# A minibinder against a DUF177 domain-containing protein

Target, a DUF177 domain-containing protein from Alphaproteobacteria: MSSLTCFVNIDTLTSTPHDFHLVANREEQLEIAKRLNLLFVKGVDAQLHLEKNGLIALTGRIKANIAQECVRTLVPVTQYLDINVNEFFYLASEEDKKELDLDELETAEPLEGHVLDLGEVVIQLISLNLNPYPVAPESEPIEYHDENNSSSPFDVLKKKE

Starting binder, 69 residues: RRRRRFLFRLYNRYYEKLPSRHRPEFEELFEEFLRFIDFDDDDDDDDDDLRFFREVLKFLFQLVYNRRQ

The binder began with two of its three helices against the target. Helix 1 ran from the target's acidic Glu109 and Glu87, across Leu128, to Pro132. Helix 3 stretched from target Arg35 and Leu36 to the loop bearing Pro132 and Tyr133. All structures and outcomes described here were predicted by a model, and none was measured. Every substitution was made in the binder.

## Helix 3 and the target's Pro132–Tyr133 loop

Versus the starting design, Tyr14Asn + Gln62Val was predicted to bind far worse. In helix 1, Asn14 still touched target Pro132, but without an aromatic ring to lay against it. In helix 3, Val62 stayed against target Tyr133 but could not replace glutamine's hydrogen bond to the Pro132 backbone. The pose shifted, and binder Arg54 lost its bond to the backbone of target Leu36. Either substitution could have been responsible.

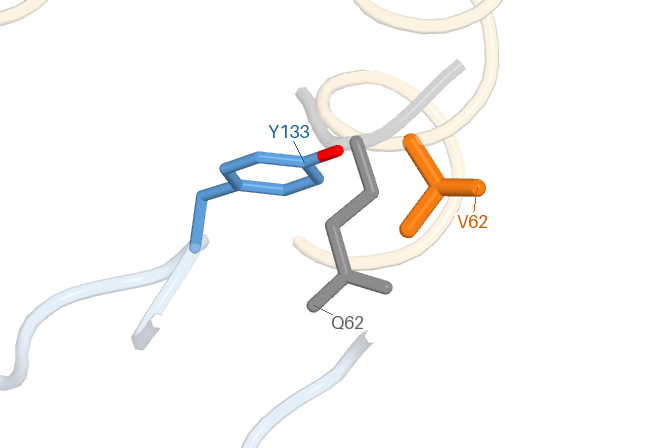
Gln62Val beside target Tyr133, with the old binder laid onto the new pose, the old side chain gray, the new one orange and target residues blue. Only one of the repeated predictions is pictured each time, with dashes for its possible hydrogen bonds; some don't hold up in repeat predictions, and the text doesn't count them.

Introduced into the starting design, Lys58Gln + Gln62Arg produced a predicted gain in binding. Arg62 kept the hydrogen bond to the target's Pro132 backbone and the contact with Tyr133, and also reached Val71. Arginine's long, flexible chain may suit a position that offers both packing and a backbone acceptor. Gln58 only grazed Pro132, where lysine had rested. As the pose shifted, binder Arg54 gained a bond to the backbone of target Arg35, and binder Glu55 lost one to target Asn37. Both substitutions were carried forward.

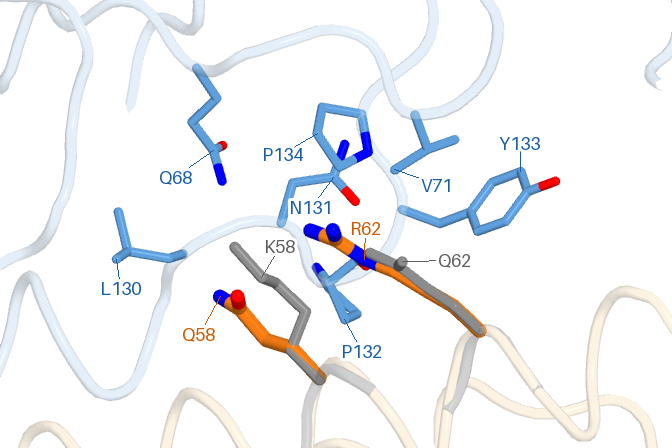
Gln62Arg and Lys58Gln near target Val71, Asn131, Pro132 and Tyr133, with the old binder laid onto the new pose.

The Phe36Tyr + Arg54Tyr + Leu63Gln substitutions severely compromised predicted affinity relative to the best design so far. Arg54 had donated hydrogen bonds to target Ser127 and the backbones of Arg35 and Leu36. Tyrosine, with a single hydroxyl, kept only the Leu36 bond, though it still packed on Leu36 and Leu130. Binder Asp47 also lost its salt bridge to Arg35. Binder positions 36 and 63 had no steady target contact, but making them more polar may have disturbed the binder's own packing.

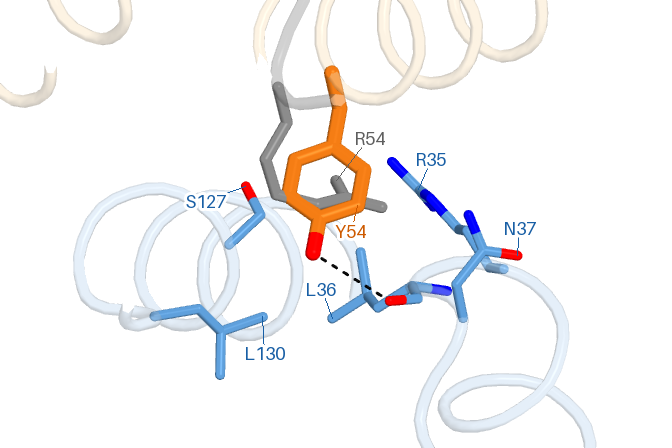
Arg54Tyr among target Arg35, Leu36, Asn37, Ser127 and Leu130.

Versus the best design so far, Leu50Arg + Phe59Tyr + Phe61Leu was predicted to bind much more weakly. Arg50 added a hydrogen bond to target Gln124, and Tyr59 added one to the backbone of target Pro153. However, Phe61 had covered both Pro132 and Tyr133 on the target, whereas leucine reached only the proline. Neighboring Arg62 lost its Pro132 bond and its contact with target Val71. The looser hold on this loop probably outweighed the new bonds.

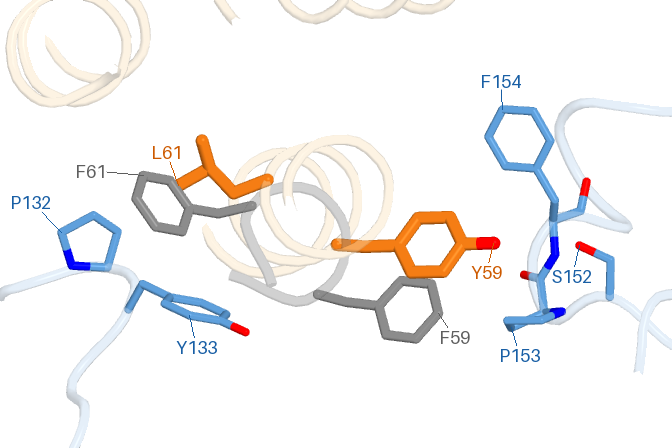
Phe59Tyr and Phe61Leu with target Pro132, Tyr133, Pro153 and Phe154.

Introduced into the best design so far, Tyr14Ile + Arg62Val caused a large predicted loss in binding. Ile14 still met target Pro132, and Val62 still met Val71 and Tyr133, but the hydrogen bond to the Pro132 backbone was gone. Binder Arg2 and Arg54 lost contacts too. As in the first variant, the ring at 14 and the donor at 62 disappeared together, so their contributions could not be separated.

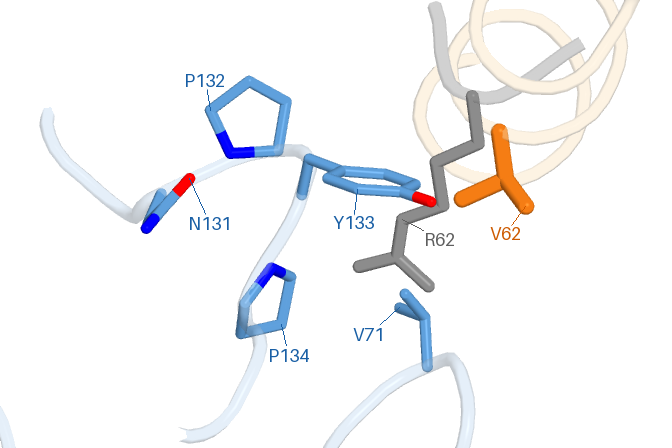
Arg62Val beside target Val71, Pro132 and Tyr133.

## Helix 2 and the target's Arg35 region

The Arg9Met + Arg51Gln + Gln58Ser substitutions compromised predicted affinity. In helix 1, Met9 preserved the packing on target Leu128 but, being uncharged, gave up the salt bridge to target Glu87, a plausible cost. In helix 3, Gln51 settled on target Leu36, where arginine had only brushed nearby residues, and Ser58 remained marginal. Binder Arg54 also lost its Leu36 packing and its bond to the Arg35 backbone.

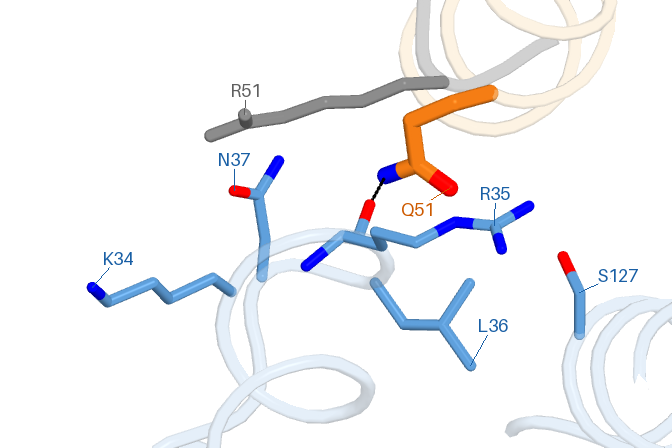
Arg51Gln near target Lys34, Arg35, Leu36 and Asn37.

Versus the best design so far, Phe36Leu + Val56Ala was predicted to bind about equally well. Neither binder position, in helices 2 and 3 respectively, held a steady target contact before or after. Smaller side chains that remained nonpolar were apparently tolerated, but with no gain the pair was not kept.

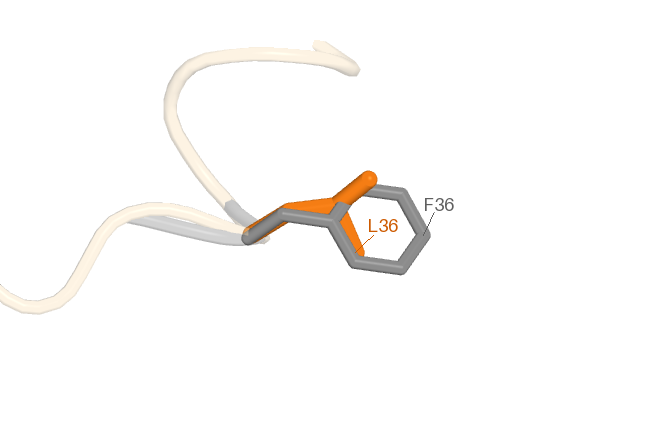
Phe36Leu, with the old binder laid onto the new pose and no target residue close enough to be drawn.

Introduced into the best design so far, Phe33Gln + Phe36Ser + Asp47Asn produced a loss in computed binding. Asn47, early in helix 3, touched target Arg35 without aspartate's salt bridge, while shedding a like charge near target Glu120. The two helix 2 positions had no steady target contact either way. Exchanging both rings for polar groups may have weakened the helical bundle, although the interface contacts could not show this.

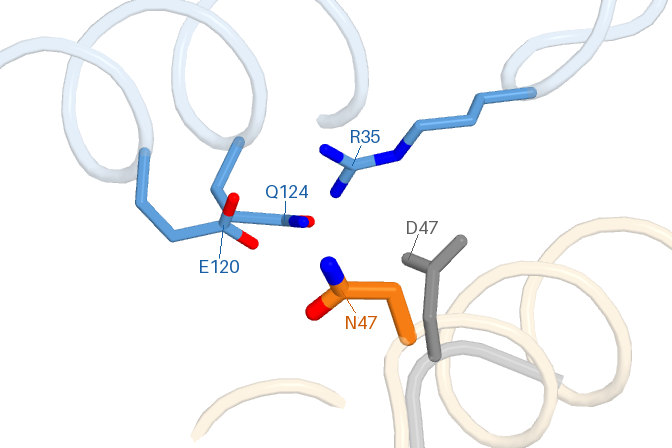
Asp47Asn with target Arg35, Glu120 and Gln124.

## Helix 1 and the flanks of helix 3

The Phe6Tyr + Lys17Gln + Asn66Asp substitutions boosted predicted affinity. Tyr6 kept a ring on target Leu128 and gained a hydrogen bond to target Ser127, while binder Arg54 lost its own bond to that serine. Tyrosine seems well matched to a spot where a nonpolar side chain adjoins a hydroxyl. Gln17 still packed on target Pro132, and Asp66 retained the packing and hydrogen bond with target Tyr133. Tyr6 made the most visible change, but the altered charges at 17 and 66 may also have helped. All three were carried forward.

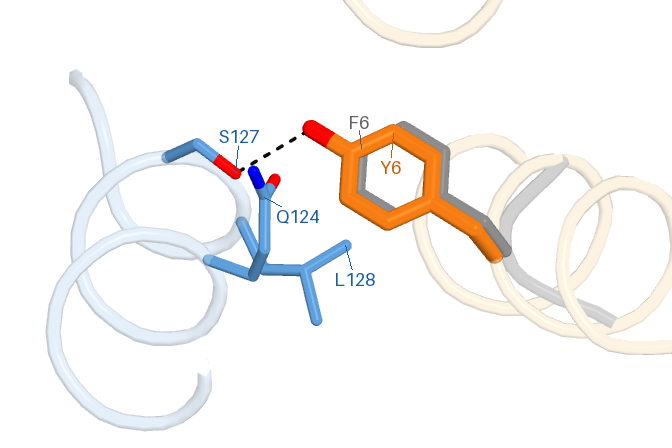
Phe6Tyr beside target Gln124, Ser127 and Leu128.

Versus this new best design, Asp47Pro + Leu50Met was predicted to bind about as well, and was not kept. Pro47 gave up the salt bridge to target Arg35, and Met50 made only glancing contact with target Gln124. The bridge thus appeared dispensable, perhaps because removing aspartate also relieved repulsion from target Glu120. Proline is also often tolerated at the start of a helix.

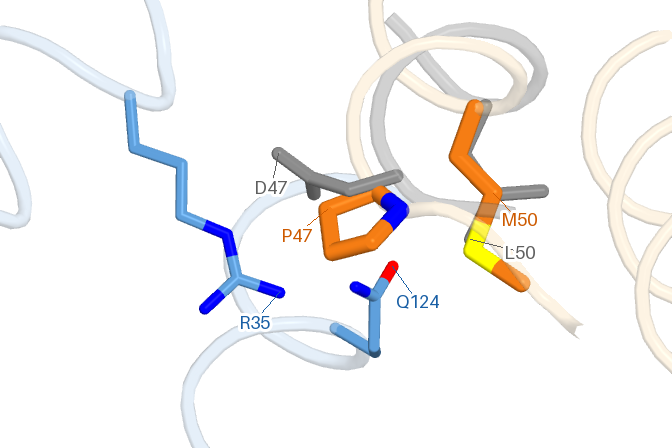
Asp47Pro and Leu50Met with target Arg35 and Gln124.

Introduced into the best design so far, Gln17Leu + Phe61Tyr produced no net change in predicted binding. Leu17 rested on target Pro132 as glutamine had. Tyr61, unlike the earlier leucine, covered both Pro132 and Tyr133, consistent with a preference for an aromatic ring there. The pose shifted, and binder Arg13 traded its bond to target Asn129 for bonds to the backbone of Asn129 and Leu130. The pair was set aside.

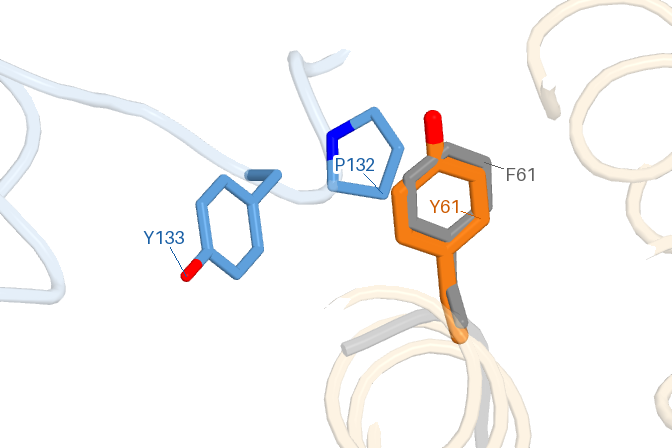
Phe61Tyr against target Pro132 and Tyr133.

## Around target Glu109, Gln124 and Arg35

The Arg2Lys + Asp45Leu + Asp47Pro substitutions lowered predicted affinity. Lys2 touched target Glu109 without arginine's salt bridge. Leu45, in the loop before helix 3, reached target Gln124, while Pro47 touched target Arg35 with no charge to pair with it. The pose shifted, giving binder Arg1 a salt bridge to target Glu95 but costing binder Arg54 its bond to the Arg35 backbone and its packing on Ser127.

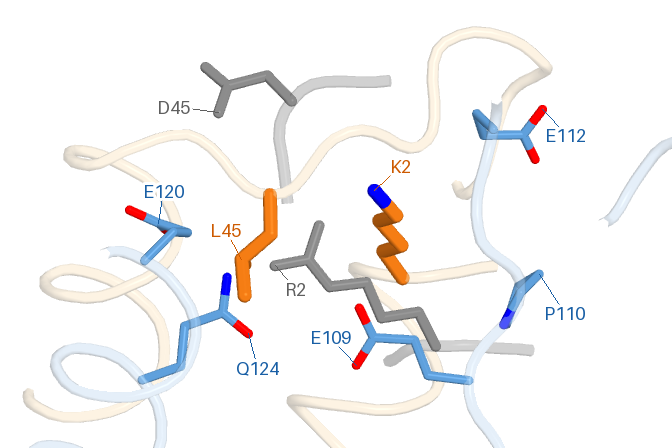
Arg2Lys and Asp45Leu with target Glu109, Pro110, Glu120 and Gln124.

Versus the best design so far, Asp45Leu + Asp47Pro was predicted to bind worse. Neither new residue held a steady target contact, and the pose shifted. The loss therefore did not require Arg2Lys. Since Asp47Pro had been tolerated alongside Leu50Met, suspicion fell on Asp45Leu, alone or combined with the proline. Leucine may have altered the acidic loop's conformation, though the contacts did not establish a cause.

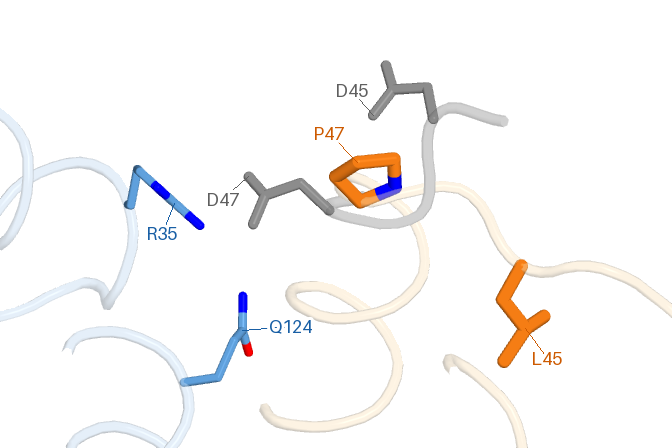
Asp47Pro and Asp45Leu near target Arg35 and Gln124.

Introduced into the best design so far, Leu50Met + Val56Thr left predicted binding essentially unchanged. Met50 only skimmed target Gln124. Val56 packed on target Phe154 in the current best design, and the similarly shaped but more polar threonine lost that contact. Neither contact seemed to contribute much, and the pair was not retained.

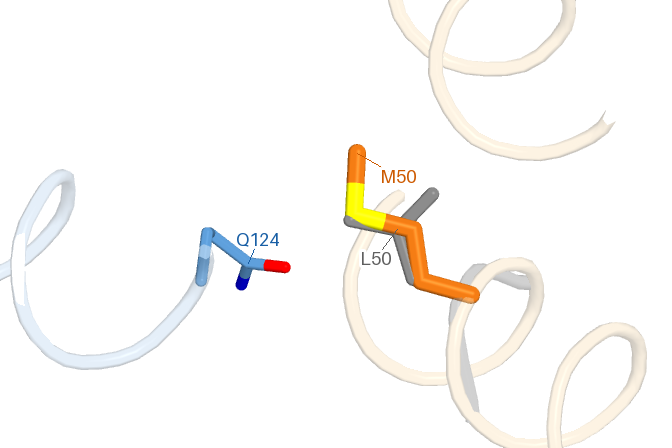
Leu50Met beside target Gln124.

The Arg51Asp + Arg68Tyr substitutions weakened predicted affinity. Asp51 formed a salt bridge with target Arg35, which arginine had scarcely touched. In the binder's tail, Tyr68 lost the packing that arginine had made on target Tyr144, and the pose shifted. A locally complementary charge was not enough, possibly because exposed salt bridges contribute little in water.

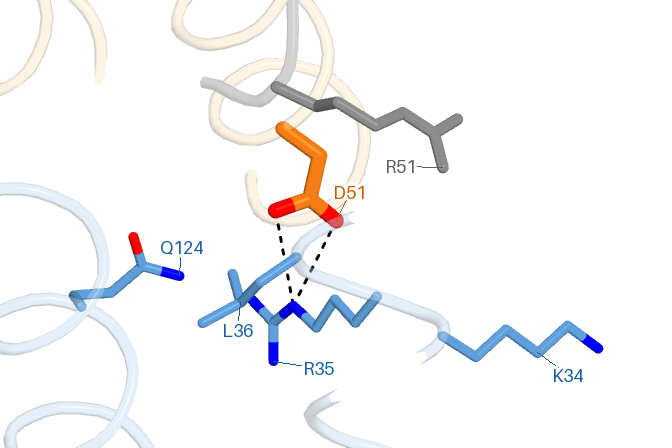
Arg51Asp with target Lys34, Arg35, Leu36 and Gln124.

Versus the best design so far, Leu50Met + Glu55Gln was expected to bind about equally well. Here Met50 packed on target Gln124 as leucine had, and Gln55 brushed target Asn37 as lightly as glutamate had. These conservative changes left the contacts intact and were not kept.

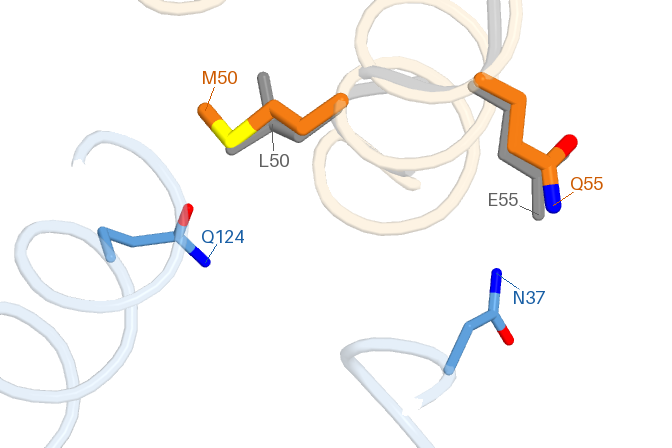
Leu50Met and Glu55Gln with target Gln124 and Asn37.

## Target Leu128, Pro153 and the interface rim

Introduced into the best design so far, Leu10Tyr + Leu60Tyr produced a large loss in predicted binding. Tyr10 stayed on target Leu128 and added a hydrogen bond to the Leu130 backbone, but the pose shifted and binder Tyr6 lost both Ser127 and Leu128. In helix 3, Tyr60 lost leucine's contact with target Phe154. The bulkier rings may have been too large for spaces that leucine had filled well.

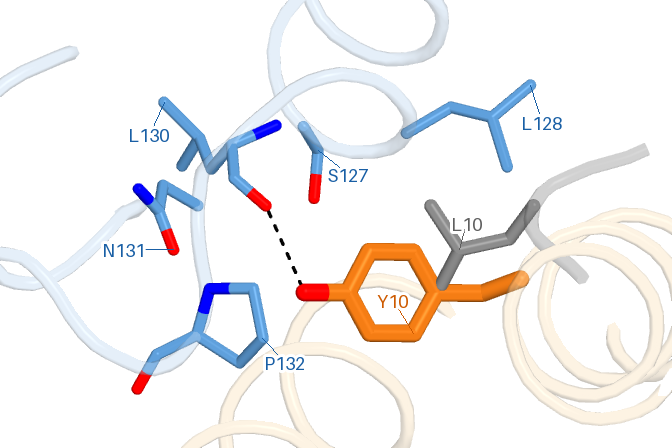
Leu10Tyr among target Ser127, Leu128, Leu130 and Pro132.

The Leu29Trp + Arg62Thr + Leu63Asn substitutions sharply compromised predicted affinity. The variant could not be placed reliably on the target, so its contacts were unknown. Previously, Leu29 in helix 2 had packed on target Pro153, Leu63 had grazed it, and Arg62 had engaged target Val71, Pro132 and Tyr133. Added bulk at 29, a short side chain at 62 and polarity at 63 were all possible causes.

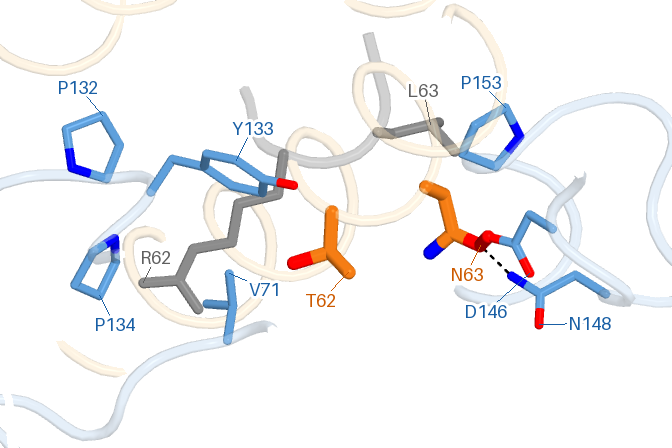
Arg62Thr and Leu63Asn with target Val71, Pro132, Tyr133 and Pro153.

Versus the best design so far, Arg2Lys + Asp47Pro + Leu50Met was predicted to bind about the same, and was not kept. This time Lys2 preserved the salt bridge to target Glu109. Pro47 had no steady target contact, and Met50 lightly touched Gln124. Tolerance of Lys2 and Pro47 together strengthened the inference that Asp45Leu lay behind the earlier losses, although Met50 was absent from those variants.

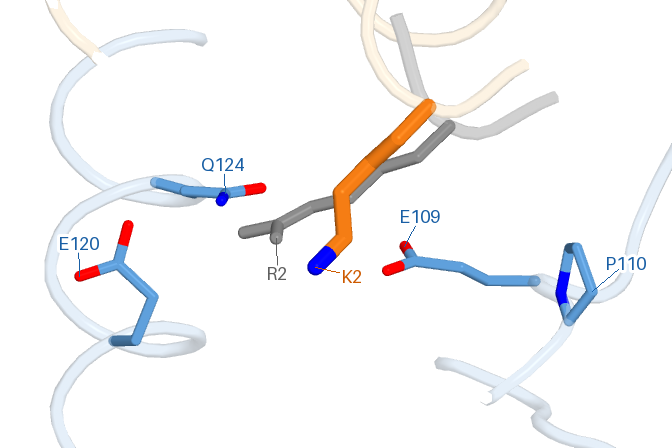
Arg2Lys near target Glu109, Pro110, Glu120 and Gln124.

## The resulting interface

The best design overall carried Phe6Tyr + Lys17Gln + Lys58Gln + Gln62Arg + Asn66Asp. It was predicted to bind better than the starting design, with a confidently modelled interface.

Its sequence: RRRRRYLFRLYNRYYEQLPSRHRPEFEELFEEFLRFIDFDDDDDDDDDDLRFFREVLQFLFRLVYDRRQ

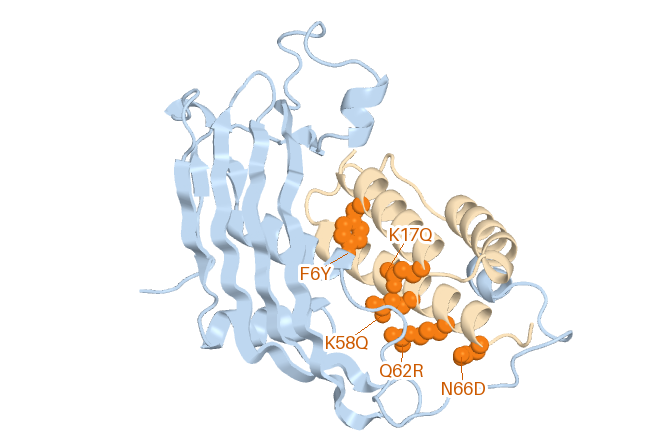
The whole final complex, with the target pale blue, the binder pale orange and side chains that differ from the start as orange spheres.

Because substitutions came in groups, the preferences of individual positions remained inferences. At the target's Pro132–Tyr133 loop, the predictions favored aromatic rings at binder positions 14 and 61 and a long hydrogen-bond donor at 62, with arginine in the best design. Tyr65 and Asp66 completed the contact with Tyr133.

Along helix 1, they favored tyrosine at 6 for target Ser127 and Leu128, leucine at 10, and positive side chains facing target Glu87 and Glu109. Arg54 suited the backbone around target Arg35 and Leu36. In the best design's model, nonpolar binder residues Leu29, Phe33, Phe36, Val56, Phe59 and Leu60 also gathered around target Pro153 and Phe154. Binder positions 17, 47, 50, 55 and 56 were more forgiving.

The predictions argued against short, branched side chains at 62, extra bulk at 10, 29 and 60, polar replacements at 33, 36 and 63, and leucine at loop position 45. Above all, they disfavored gaining an isolated hydrogen bond or salt bridge at the expense of existing packing.